Antibody variants against an HPr-rel-A system PqqD family protein

The target is an HPr-rel-A system PqqD family protein from Pseudomonadota: MSVPTKKGAAVHADGWLLKSWDNEAVLFNTASGDTHYLRPLTLALYETCRDHPGYTVSELTSALAARLGVAESASFREAAEDTLHRLHEIGLLETA

The starting antibody Fv, with heavy (HC) and light (LC) chains each numbered sequentially: VH: EVTLKESGPALVKPTQTLTLTCTFSGFSLSIDKVSLGWIRQPPGKALEWLANILGEEIKIYNPSLKNRLTISKDTSKNQVVLTMTNMDPVDTATYYCARLGITDKTVWGQGTMVTVSS VL: DIQMTQSPSSLSASVGDRVTITCLASEDIGFLLAWYQQKPGKAPKLLIYAAANLKSGVPSRFSGSGSGTDYTLTISSLQPEDFATYYCQQLDDSPYTFGGGTKVEIK

In silico complex, binder last:
């Protein structure tokens, strides 16, 4: 069930610089100097969020599964949701 | 069609420092947009990941070898250099340069055999 | 570090056999697993990326499946050119560890 308990997620791009090398990346905050290393799954999800502004958590999870070519299982959904939470904690995602 | 070629000595004495060079070549893709790394394989044994370099400031090492490895990238020469100190006979292996990833862009070099012997 | 336990370490099979190789990760790797084929004296060759995606040019008899910690490479009908050693590798978190390998030999 696609419940809109959250509005679509969006990546905060203002003041952040992303530099990527294949499936890994660093995000740098130009104001604070904060630096975040993005592991492969985290980067894949960040890019999915960036490419689909306004997608719900469910839509982003499905888009990530398609990007990786994997079935959207319960364990996959849990991993994607944990990763989205991580992105939100460091201030990269807006929540509804 | 990206290619990677490893170069370096075939024989190293115990305690010496090994220096290996990986030369990246291909279409117009620049080495500064690519993550490159090193993997080794002792004869008849499994593959072991050693290090990746994303940029000169972003380097990731296998923690079991952290104090022995240094990786660097020279974008002007399209090269990545691995230095491994205090070589021991157990470090005898084929050393591969590779572009590893979660997509179909993975590329391996042909490998270079390094023997550590007195 | 994420440990990759690959099994079996070796197997003997005939042309036409169905072959199944497994890798168990010590923690959830989010489908970020590659399968490689390696022949003697050669570098590993990518077969499968992101657990189930067949690299272009790899025969359709190869397939990958799995989720969480459990992953499988299947060769549906073994061919003479498939006798090789196979490795899995997780690409979720460094160190990007490999399985111990599975040698597929002619029976």
């Amino acid at each position: 069930m696609s419940v809109p308990t959250k509005k679509g997620a969006a990546v905060h791009a203002d003041g952040w610089l992303l530099k990527s090398w294949d499936n890994e990346a660093v995000l740098f905050n130009t104001a604070s100097g904060d630096t975040h290393y993005l592991r492969p799954l985290t980067l894949a999800l960040y890019e999915t969020c960036r490419d689909h502004p306004g997608y719900t958590v469910s839509e982003l999870t499905s888009a990530l599964a398609a990007r990786l070519g994997v079935a959207e299982s319960a364990s996959f959904r849990e991993a994607a949701e944990d990763t989205l939470h991580r992105l939100h904690e460091i201030g990269l995602l807006e929540t509804a | 069609e990206v290619t990677l070629k490893e170069s370096g000595p075939a024989l190293v004495k115990p305690t010496q420092t090994l220096t290996l060079t990986c030369t990246f070549s291909g279409f117009s893709l620049s080495i500064d947009k690519v993550s490159l790394g090193w993997i080794r394989q002792p004869p008849g044994k499994a593959l072991e990941w050693l290090a990746n370099i994303l940029g000169e400031e972003i380097k990731i090492y296998n923690p079991s070898l952290k104090n022995r490895l240094t990786i660097s990238k020279d974008t002007s020469k399209n090269q990545v250099v691995l230095t491994m100190t205090n070589m021991d006979p157990v470090d005898t292996a084929t050393y591969y340069c590779a572009r590893l990833g979660i997509t179909d862009k993975t590329v391996w070099g042909q490998g270079t055999m390094v023997t550590v012997s007195s | 570090d994420i440990q990759m336990t690959q099994s079996p370490s070796s197997l003997s099979a005939s042309v036409g056999d169905r072959v199944t190789i497994t890798c168990l990760a010590s923690e959830d790797i989010g489908f970020l697993l590659a399968w490689y084929q390696q022949k003697p004296g050669k570098a590993p060759k990518l077969l499968i990326y992101a657990a189930a995606n067949l690299k272009s040019g790899v025969p359709s008899r190869f397939s990958g499946s799995g989720s969480g910690t459990d992953y499988t490479l299947t060769i549906s009908s073994l061919q003479p050119e498939d006798f090789a050693t196979y490795y899995c590798q997780q690409l979720d978190d460094s160190p990007y560890t490999f399985g111990g390998g599975t040698k597929v030999e002619i029976k």

All structures and outcomes here are computed predictions, with nothing measured in a lab.

What happens with threonine in place of LC Asn53, which rests against target Gly69, and leucine in place of LC Ser94, which has no lasting contact?

Predicted affinity is higher, and this variant becomes the working design. LC Thr53 only grazes target Gly69 and Val70, while LC Leu94 meets target Glu24. Contacts shift elsewhere too, and neither mutation can be credited alone.

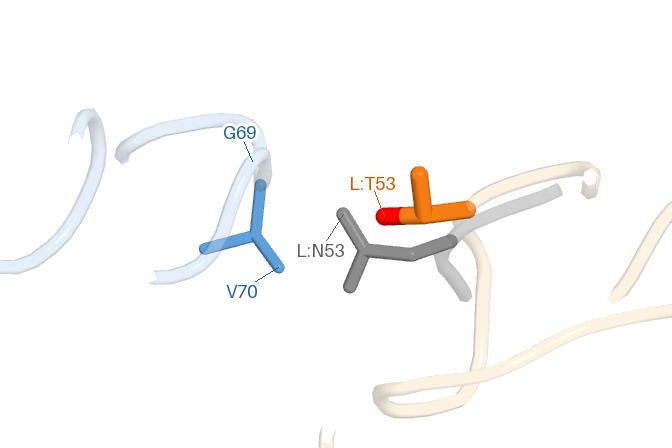
Threonine (orange) in place of LC Asn53 (gray, overlaid on the new pose), near target Gly69 and Val70 (blue). These views use one predicted model apiece and draw its polar contacts as dashes; some don't hold up in repeat predictions, and the text doesn't count them.

LC Gly30 hardly reaches target Ala79. What does tyrosine in its place do?

It raises predicted affinity and is kept. The ring lies against target Leu41 and Ala79, probably covering a nonpolar patch that glycine, lacking a side chain, cannot.

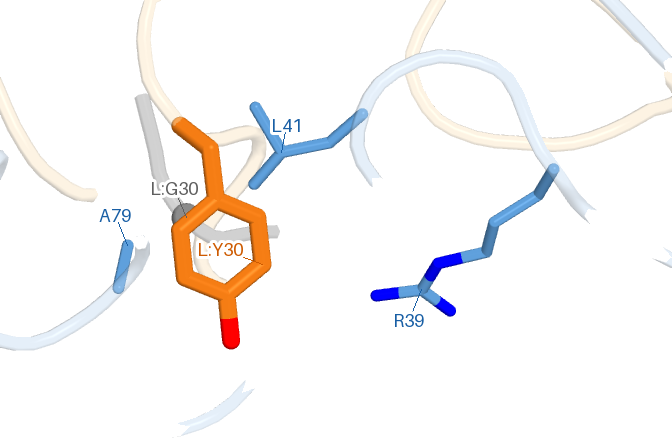
Tyrosine in place of LC Gly30, with target Arg39, Leu41 and Ala79.

HC Leu54 touches target Trp21 and Glu24, and HC Ile102 touches target Asn23, Pro40 and Leu68. What about methionine and valine, respectively, in their places?

Predicted affinity is about the same, so the working design stays. Methionine touches the same pair, though without leucine's backbone hydrogen bond. Valine loses target Leu68, but HC Thr103 picks it up, perhaps compensating.

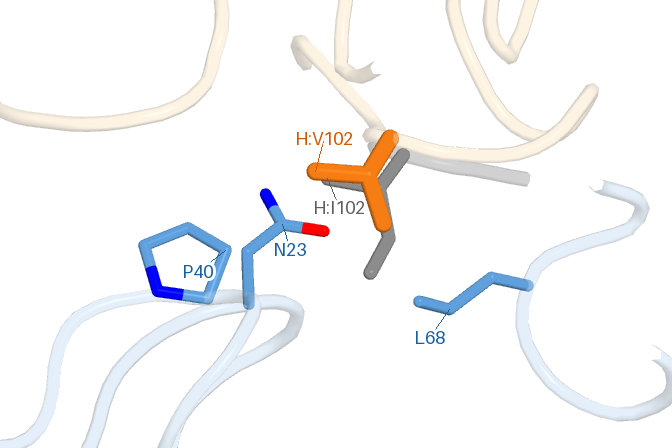
Valine in place of HC Ile102, with target Asn23, Pro40 and Leu68.

What comes of methionine in place of HC Val34, which contacts target Asp22, plus serine in place of HC Gly101, which brushes target Asn23?

The pair gives higher predicted affinity, and both are carried forward. Methionine only skims target Trp21 and Asp22, and serine remains marginal at target Asn23, so the contacts do not explain the gain.

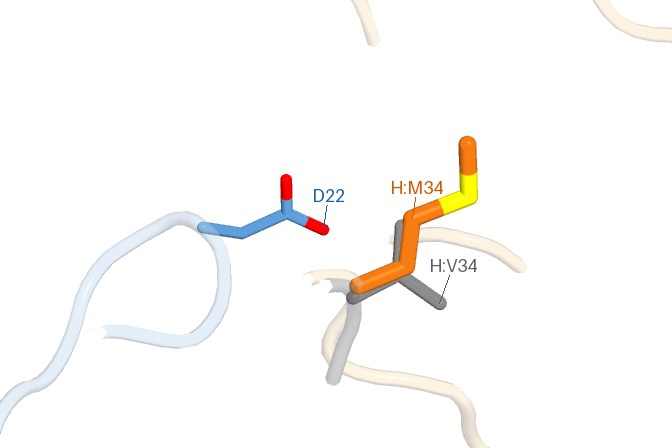
Methionine in place of HC Val34, with target Asp22.

Now suppose methionine stands in place of HC Ser101, on the fringe of target Asn23, and lysine in place of LC Tyr30, which covers target Leu41 and Ala79. What follows?

Predicted affinity is higher, and both join the working design. HC Met101 leans on target Asp22. LC Lys30 retains target Leu41 but sits near the likewise positive target Arg39, which gains a salt bridge to LC Glu27. The added contacts may outweigh that repulsion.

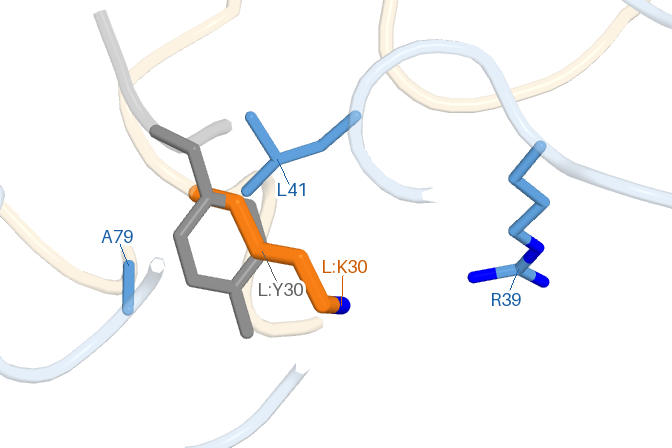
Lysine in place of LC Tyr30, with target Arg39, Leu41 and Ala79.

HC Lys33 and target Asp22 share a hydrogen bond between their backbones. How does tyrosine in place of this lysine fare?

Predicted affinity hardly moves, and the mutation is not kept. The bond survives, as it needs no particular side chain, and the ring's new contact with target Lys19 apparently adds little.

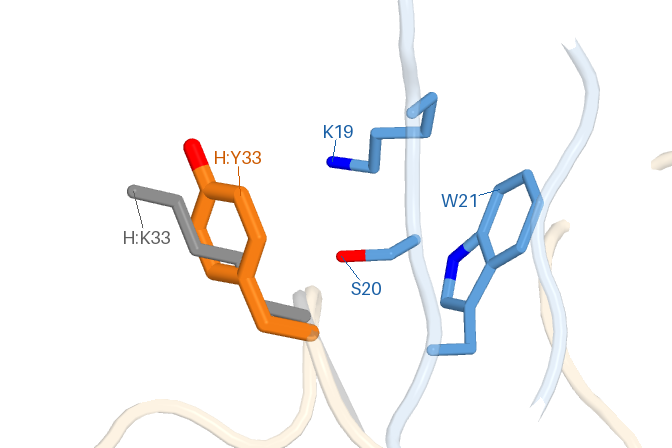
Tyrosine in place of HC Lys33, with target Lys19, Ser20 and Trp21.

What about leucine in place of LC Thr53, which grazes target Gly69 and Val70, with tyrosine in place of LC Asp92, which forms a salt bridge to target Arg39?

This variant has lower predicted affinity and is dropped. Leucine settles against target Gly69, and tyrosine lies along target Arg39 and hydrogen-bonds to it. The HC CDR3 loop meanwhile loses target Leu68 and one backbone bond to target Asn23, which may matter more than the lost charge pair.

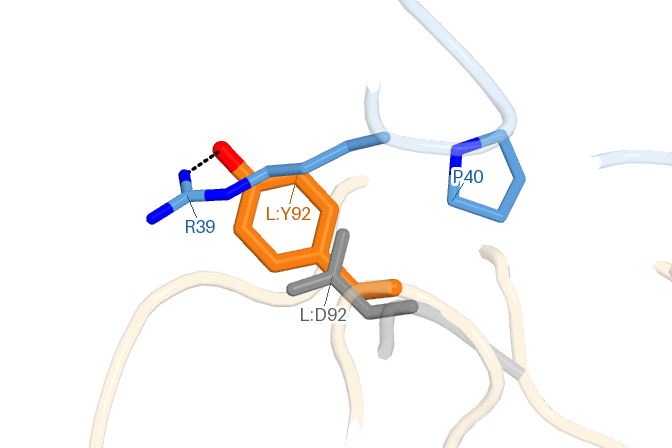
Tyrosine in place of LC Asp92, with target Arg39 and Pro40.

HC Met34 now touches target Asp22, and LC Leu94 touches target Glu24. What if lysine and glutamine, respectively, take their places?

There is little change in predicted affinity, and neither is adopted. Both contacts persist, and glutamine adds a hydrogen bond to target Glu24. The loss of LC bonds to target Tyr37 and Arg39 may offset it.

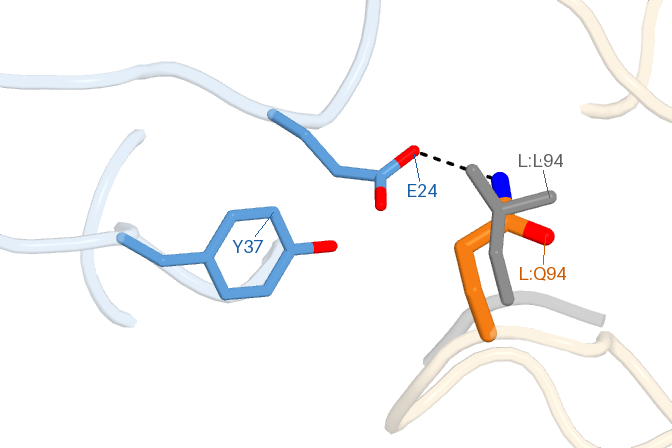
Glutamine in place of LC Leu94, with target Glu24 and Tyr37.

HC Arg99 lies against target Asp22 and forms a salt bridge with it. What does leucine in its place do?

Predicted affinity is far lower, so arginine stays. Leucine scarcely reaches the aspartate, and HC Ile102 loses its hold on target Asn23. This single mutation suggests that the long, positive side chain both pairs with the acid and positions the loop.

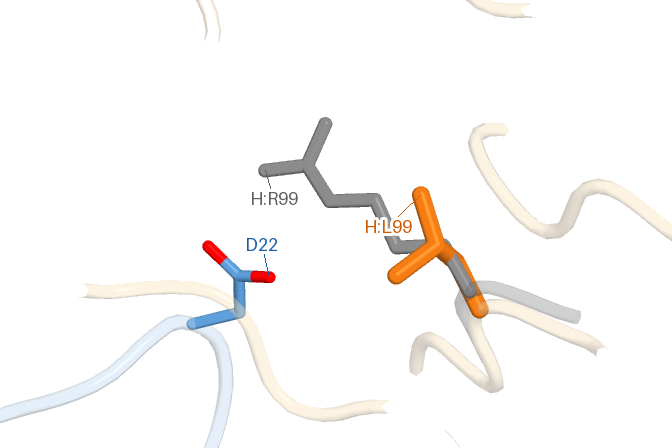
Leucine in place of HC Arg99, with target Asp22.

HC Ser35 touches target Trp21 and makes a backbone hydrogen bond to target Asp22. What results from isoleucine in its place, with histidine in place of HC Ile102, which contacts target Asn23, Pro40 and Leu68?

Much lower predicted affinity rules the variant out. HC Ile35 spreads across target Trp21, Asp22 and Glu24, while HC Arg99 fits less closely against that aspartate. Histidine loses target Leu68 and the backbone bond to target Asn23. Either mutation could be responsible.

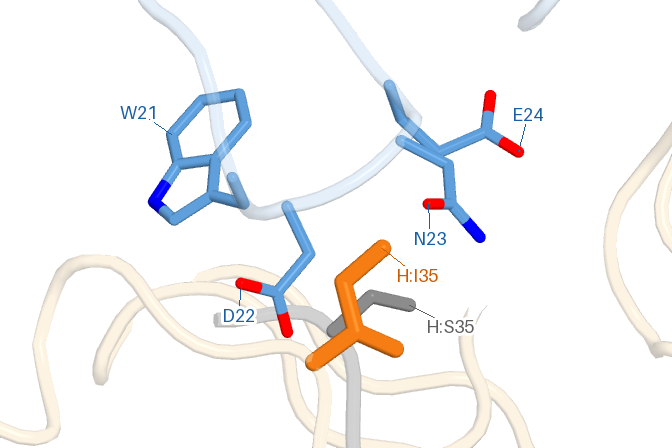
Isoleucine in place of HC Ser35, with target Trp21, Asp22, Asn23 and Glu24.

What if isoleucine in place of HC Ser35, beside target Trp21 and Asp22, comes instead with proline in place of HC Thr103, which touches target Leu68?

Predicted affinity is again far lower, and the working design stands. Proline keeps target Leu68, though HC Ile102 loses it, and HC Arg99 again loosens against target Asp22. Crowding by the branched isoleucine is a plausible shared cause, although it is never tested alone.

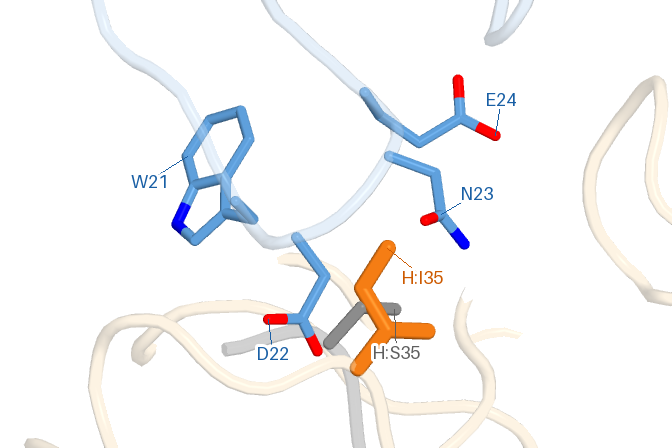
Isoleucine in place of HC Ser35, beside target Trp21 through Glu24.

HC Leu100 makes a backbone hydrogen bond to target Asn23, and LC Asp92 pairs with target Arg39. How do glutamate in place of the first and tryptophan in place of the second fare?

They give far lower predicted affinity and are discarded. The complex cannot be modelled reliably, so no contacts explain the drop. An extra acid near the target's acidic loop, or the bulk of tryptophan, might be responsible.

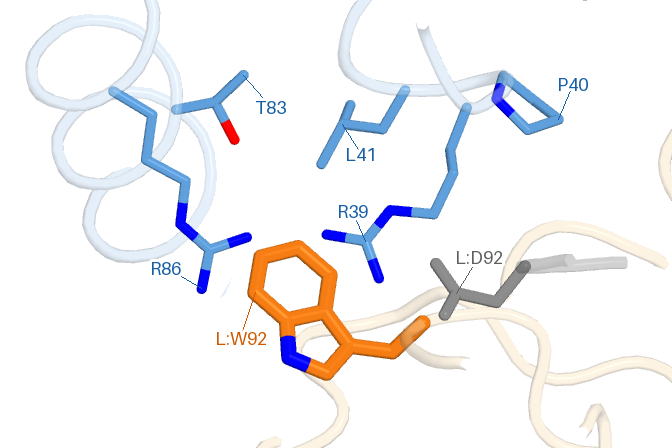
Tryptophan in place of LC Asp92, with target Arg39, Pro40 and Leu41.

What does alanine do in place of HC Gly55, which just brushes target Trp21?

Predicted affinity stays level, and glycine remains. The added methyl group meets the tryptophan, but the contact seems too small to matter.

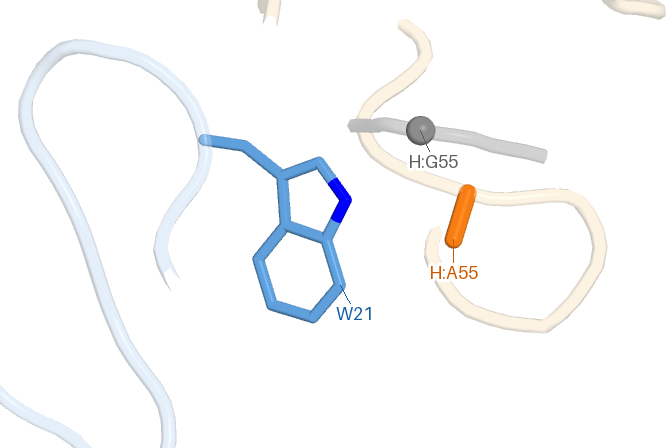
Alanine in place of HC Gly55, with target Trp21.

Framework residue LC Tyr49 hydrogen-bonds to the backbone of target Gly69, and LC Tyr96 bonds to target Asn23 and Glu24. What about arginine and alanine, respectively, in their places?

The variant roughly matches the working design in predicted affinity and is set aside. Arginine bonds to the backbones of target Leu68 and Gly69, while alanine makes no stable contact. Either gain and loss cancel, or the LC Tyr96 bonds contribute little.

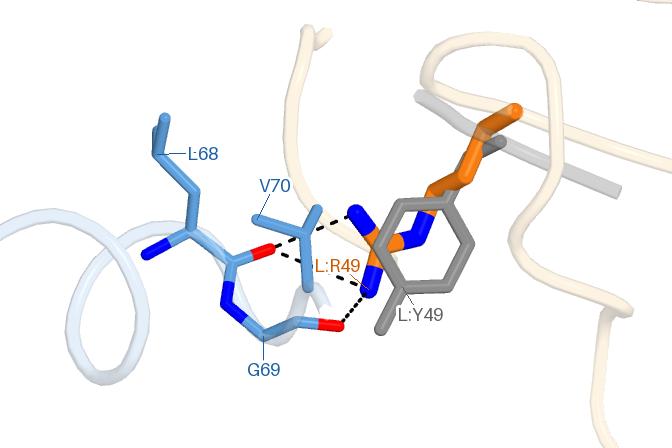
Arginine in place of LC Tyr49, with target Leu68, Gly69 and Val70.

What follows from aspartate in place of HC Glu56, which has no lasting contact, and serine in place of LC Leu94, which rests on target Glu24?

Predicted affinity is essentially unchanged, and neither is kept. Aspartate stays out of contact, and serine hydrogen-bonds to target Glu24. Since serine is the starting residue, leucine appears dispensable here.

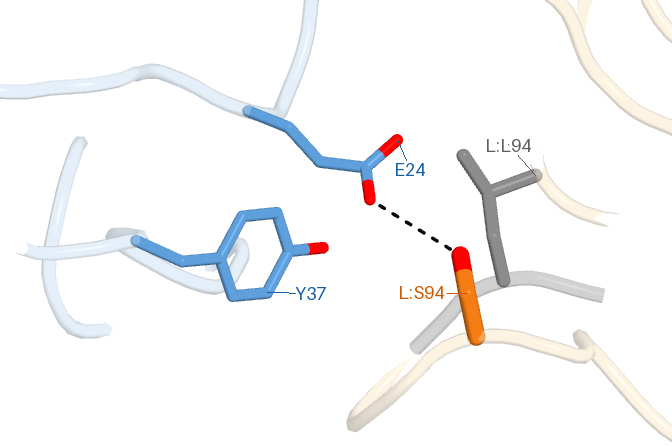
Serine in place of LC Leu94, with target Glu24 and Tyr37.

LC Asp93 hydrogen-bonds to target Tyr37 and forms a salt bridge with target Arg39. What happens with serine in its place, and isoleucine in place of HC Met34, next to target Asp22?

No real shift in predicted affinity results, and the working design stays. Isoleucine preserves its contact, whereas serine gives up both bonds. Neighbouring LC acids may be enough for target Arg39.

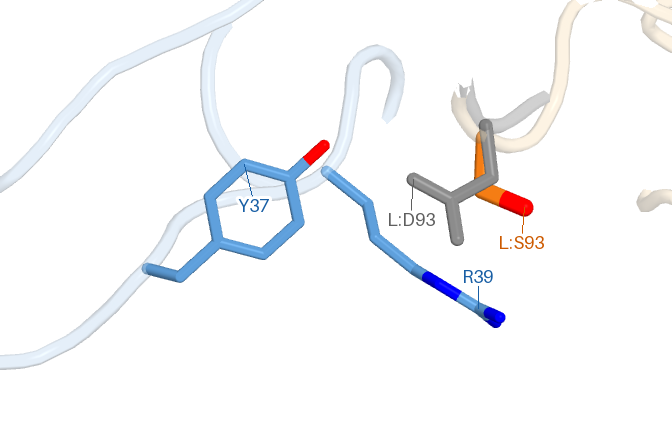
Serine in place of LC Asp93, with target Tyr37 and Arg39.

What about phenylalanine in place of HC Leu100, with its backbone bond to target Asn23, plus tyrosine in place of LC Asp92, a charge partner of target Arg39?

Predicted affinity holds steady, and the pair is not adopted. The backbone bond persists, tyrosine touches and hydrogen-bonds to the arginine, and LC Lys30 gains a salt bridge to target Asp82. The charge of LC Asp92 thus seems replaceable, at least in this combination.

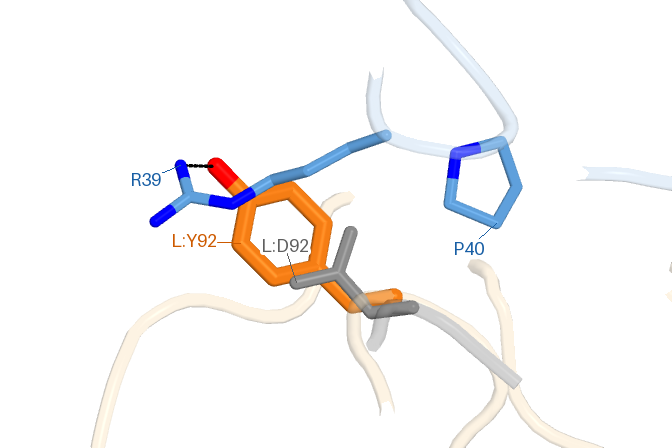
Tyrosine in place of LC Asp92, beside target Arg39 and Pro40.

How does a variant fare with isoleucine in place of HC Asp32, which skims target Trp21, and threonine in place of LC Asp93, which bonds to target Tyr37 and Arg39?

Its predicted affinity is similar, so it is not kept. Isoleucine makes a backbone hydrogen bond to target Trp21, and threonine rests against target Arg39, again suggesting that this salt bridge is optional.

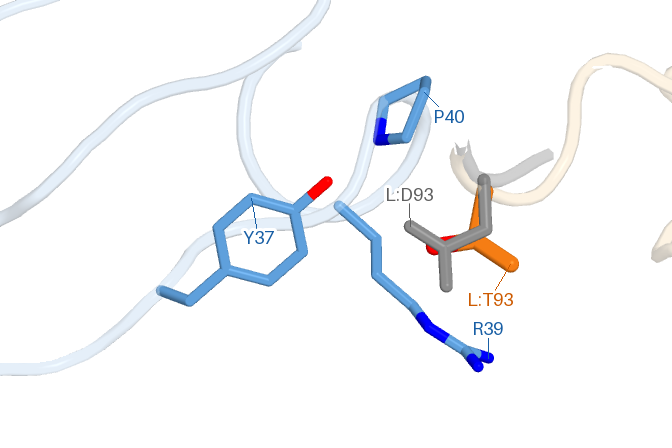
Threonine in place of LC Asp93, with target Tyr37, Arg39 and Pro40.

The best design overall carries HC Met34 and Met101 with LC Lys30, Thr53 and Leu94, and its predicted affinity is far higher than the start's: VH: EVTLKESGPALVKPTQTLTLTCTFSGFSLSIDKMSLGWIRQPPGKALEWLANILGEEIKIYNPSLKNRLTISKDTSKNQVVLTMTNMDPVDTATYYCARLMITDKTVWGQGTMVTVSS VL: DIQMTQSPSSLSASVGDRVTITCLASEDIKFLLAWYQQKPGKAPKLLIYAAATLKSGVPSRFSGSGSGTDYTLTISSLQPEDFATYYCQQLDDLPYTFGGGTKVEIK

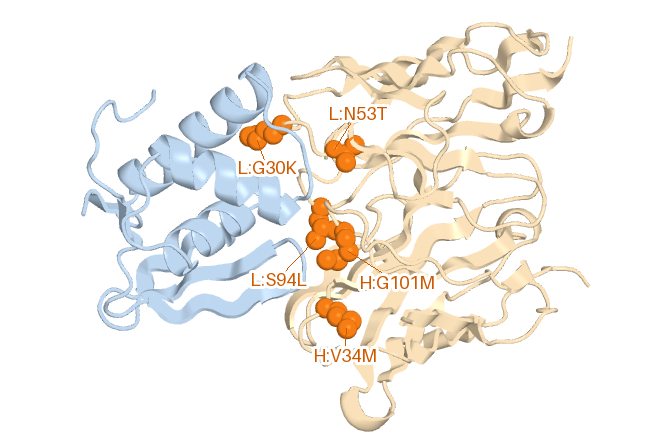
The final complex, with the target pale blue, the binder pale orange and side chains that differ from the start as orange spheres.

The predictions favor a binder that grips the target from Trp21 to Glu24. The clearest need is a positive side chain, HC Arg99, facing target Asp22. Around it, the favored design has a small residue at HC 35, backbone bonds to target Asp22 and Asn23, and an aliphatic side chain at HC 102 against target Pro40. At LC 30, a side chain long enough to reach target Leu41 is preferred to glycine. The methionines at HC 34 and 101, and threonine at LC 53, are supported only as members of pairs.

LC acids surround target Arg39, but LC Asp92 or Asp93 can each be replaced in some combinations, and HC 33, HC 34 and LC 94 accept varied side chains. The predictions argue against losing HC Arg99, against variants with isoleucine at HC 35, and against pairing HC Glu100 with LC Trp92 or, less severely, LC Leu53 with LC Tyr92.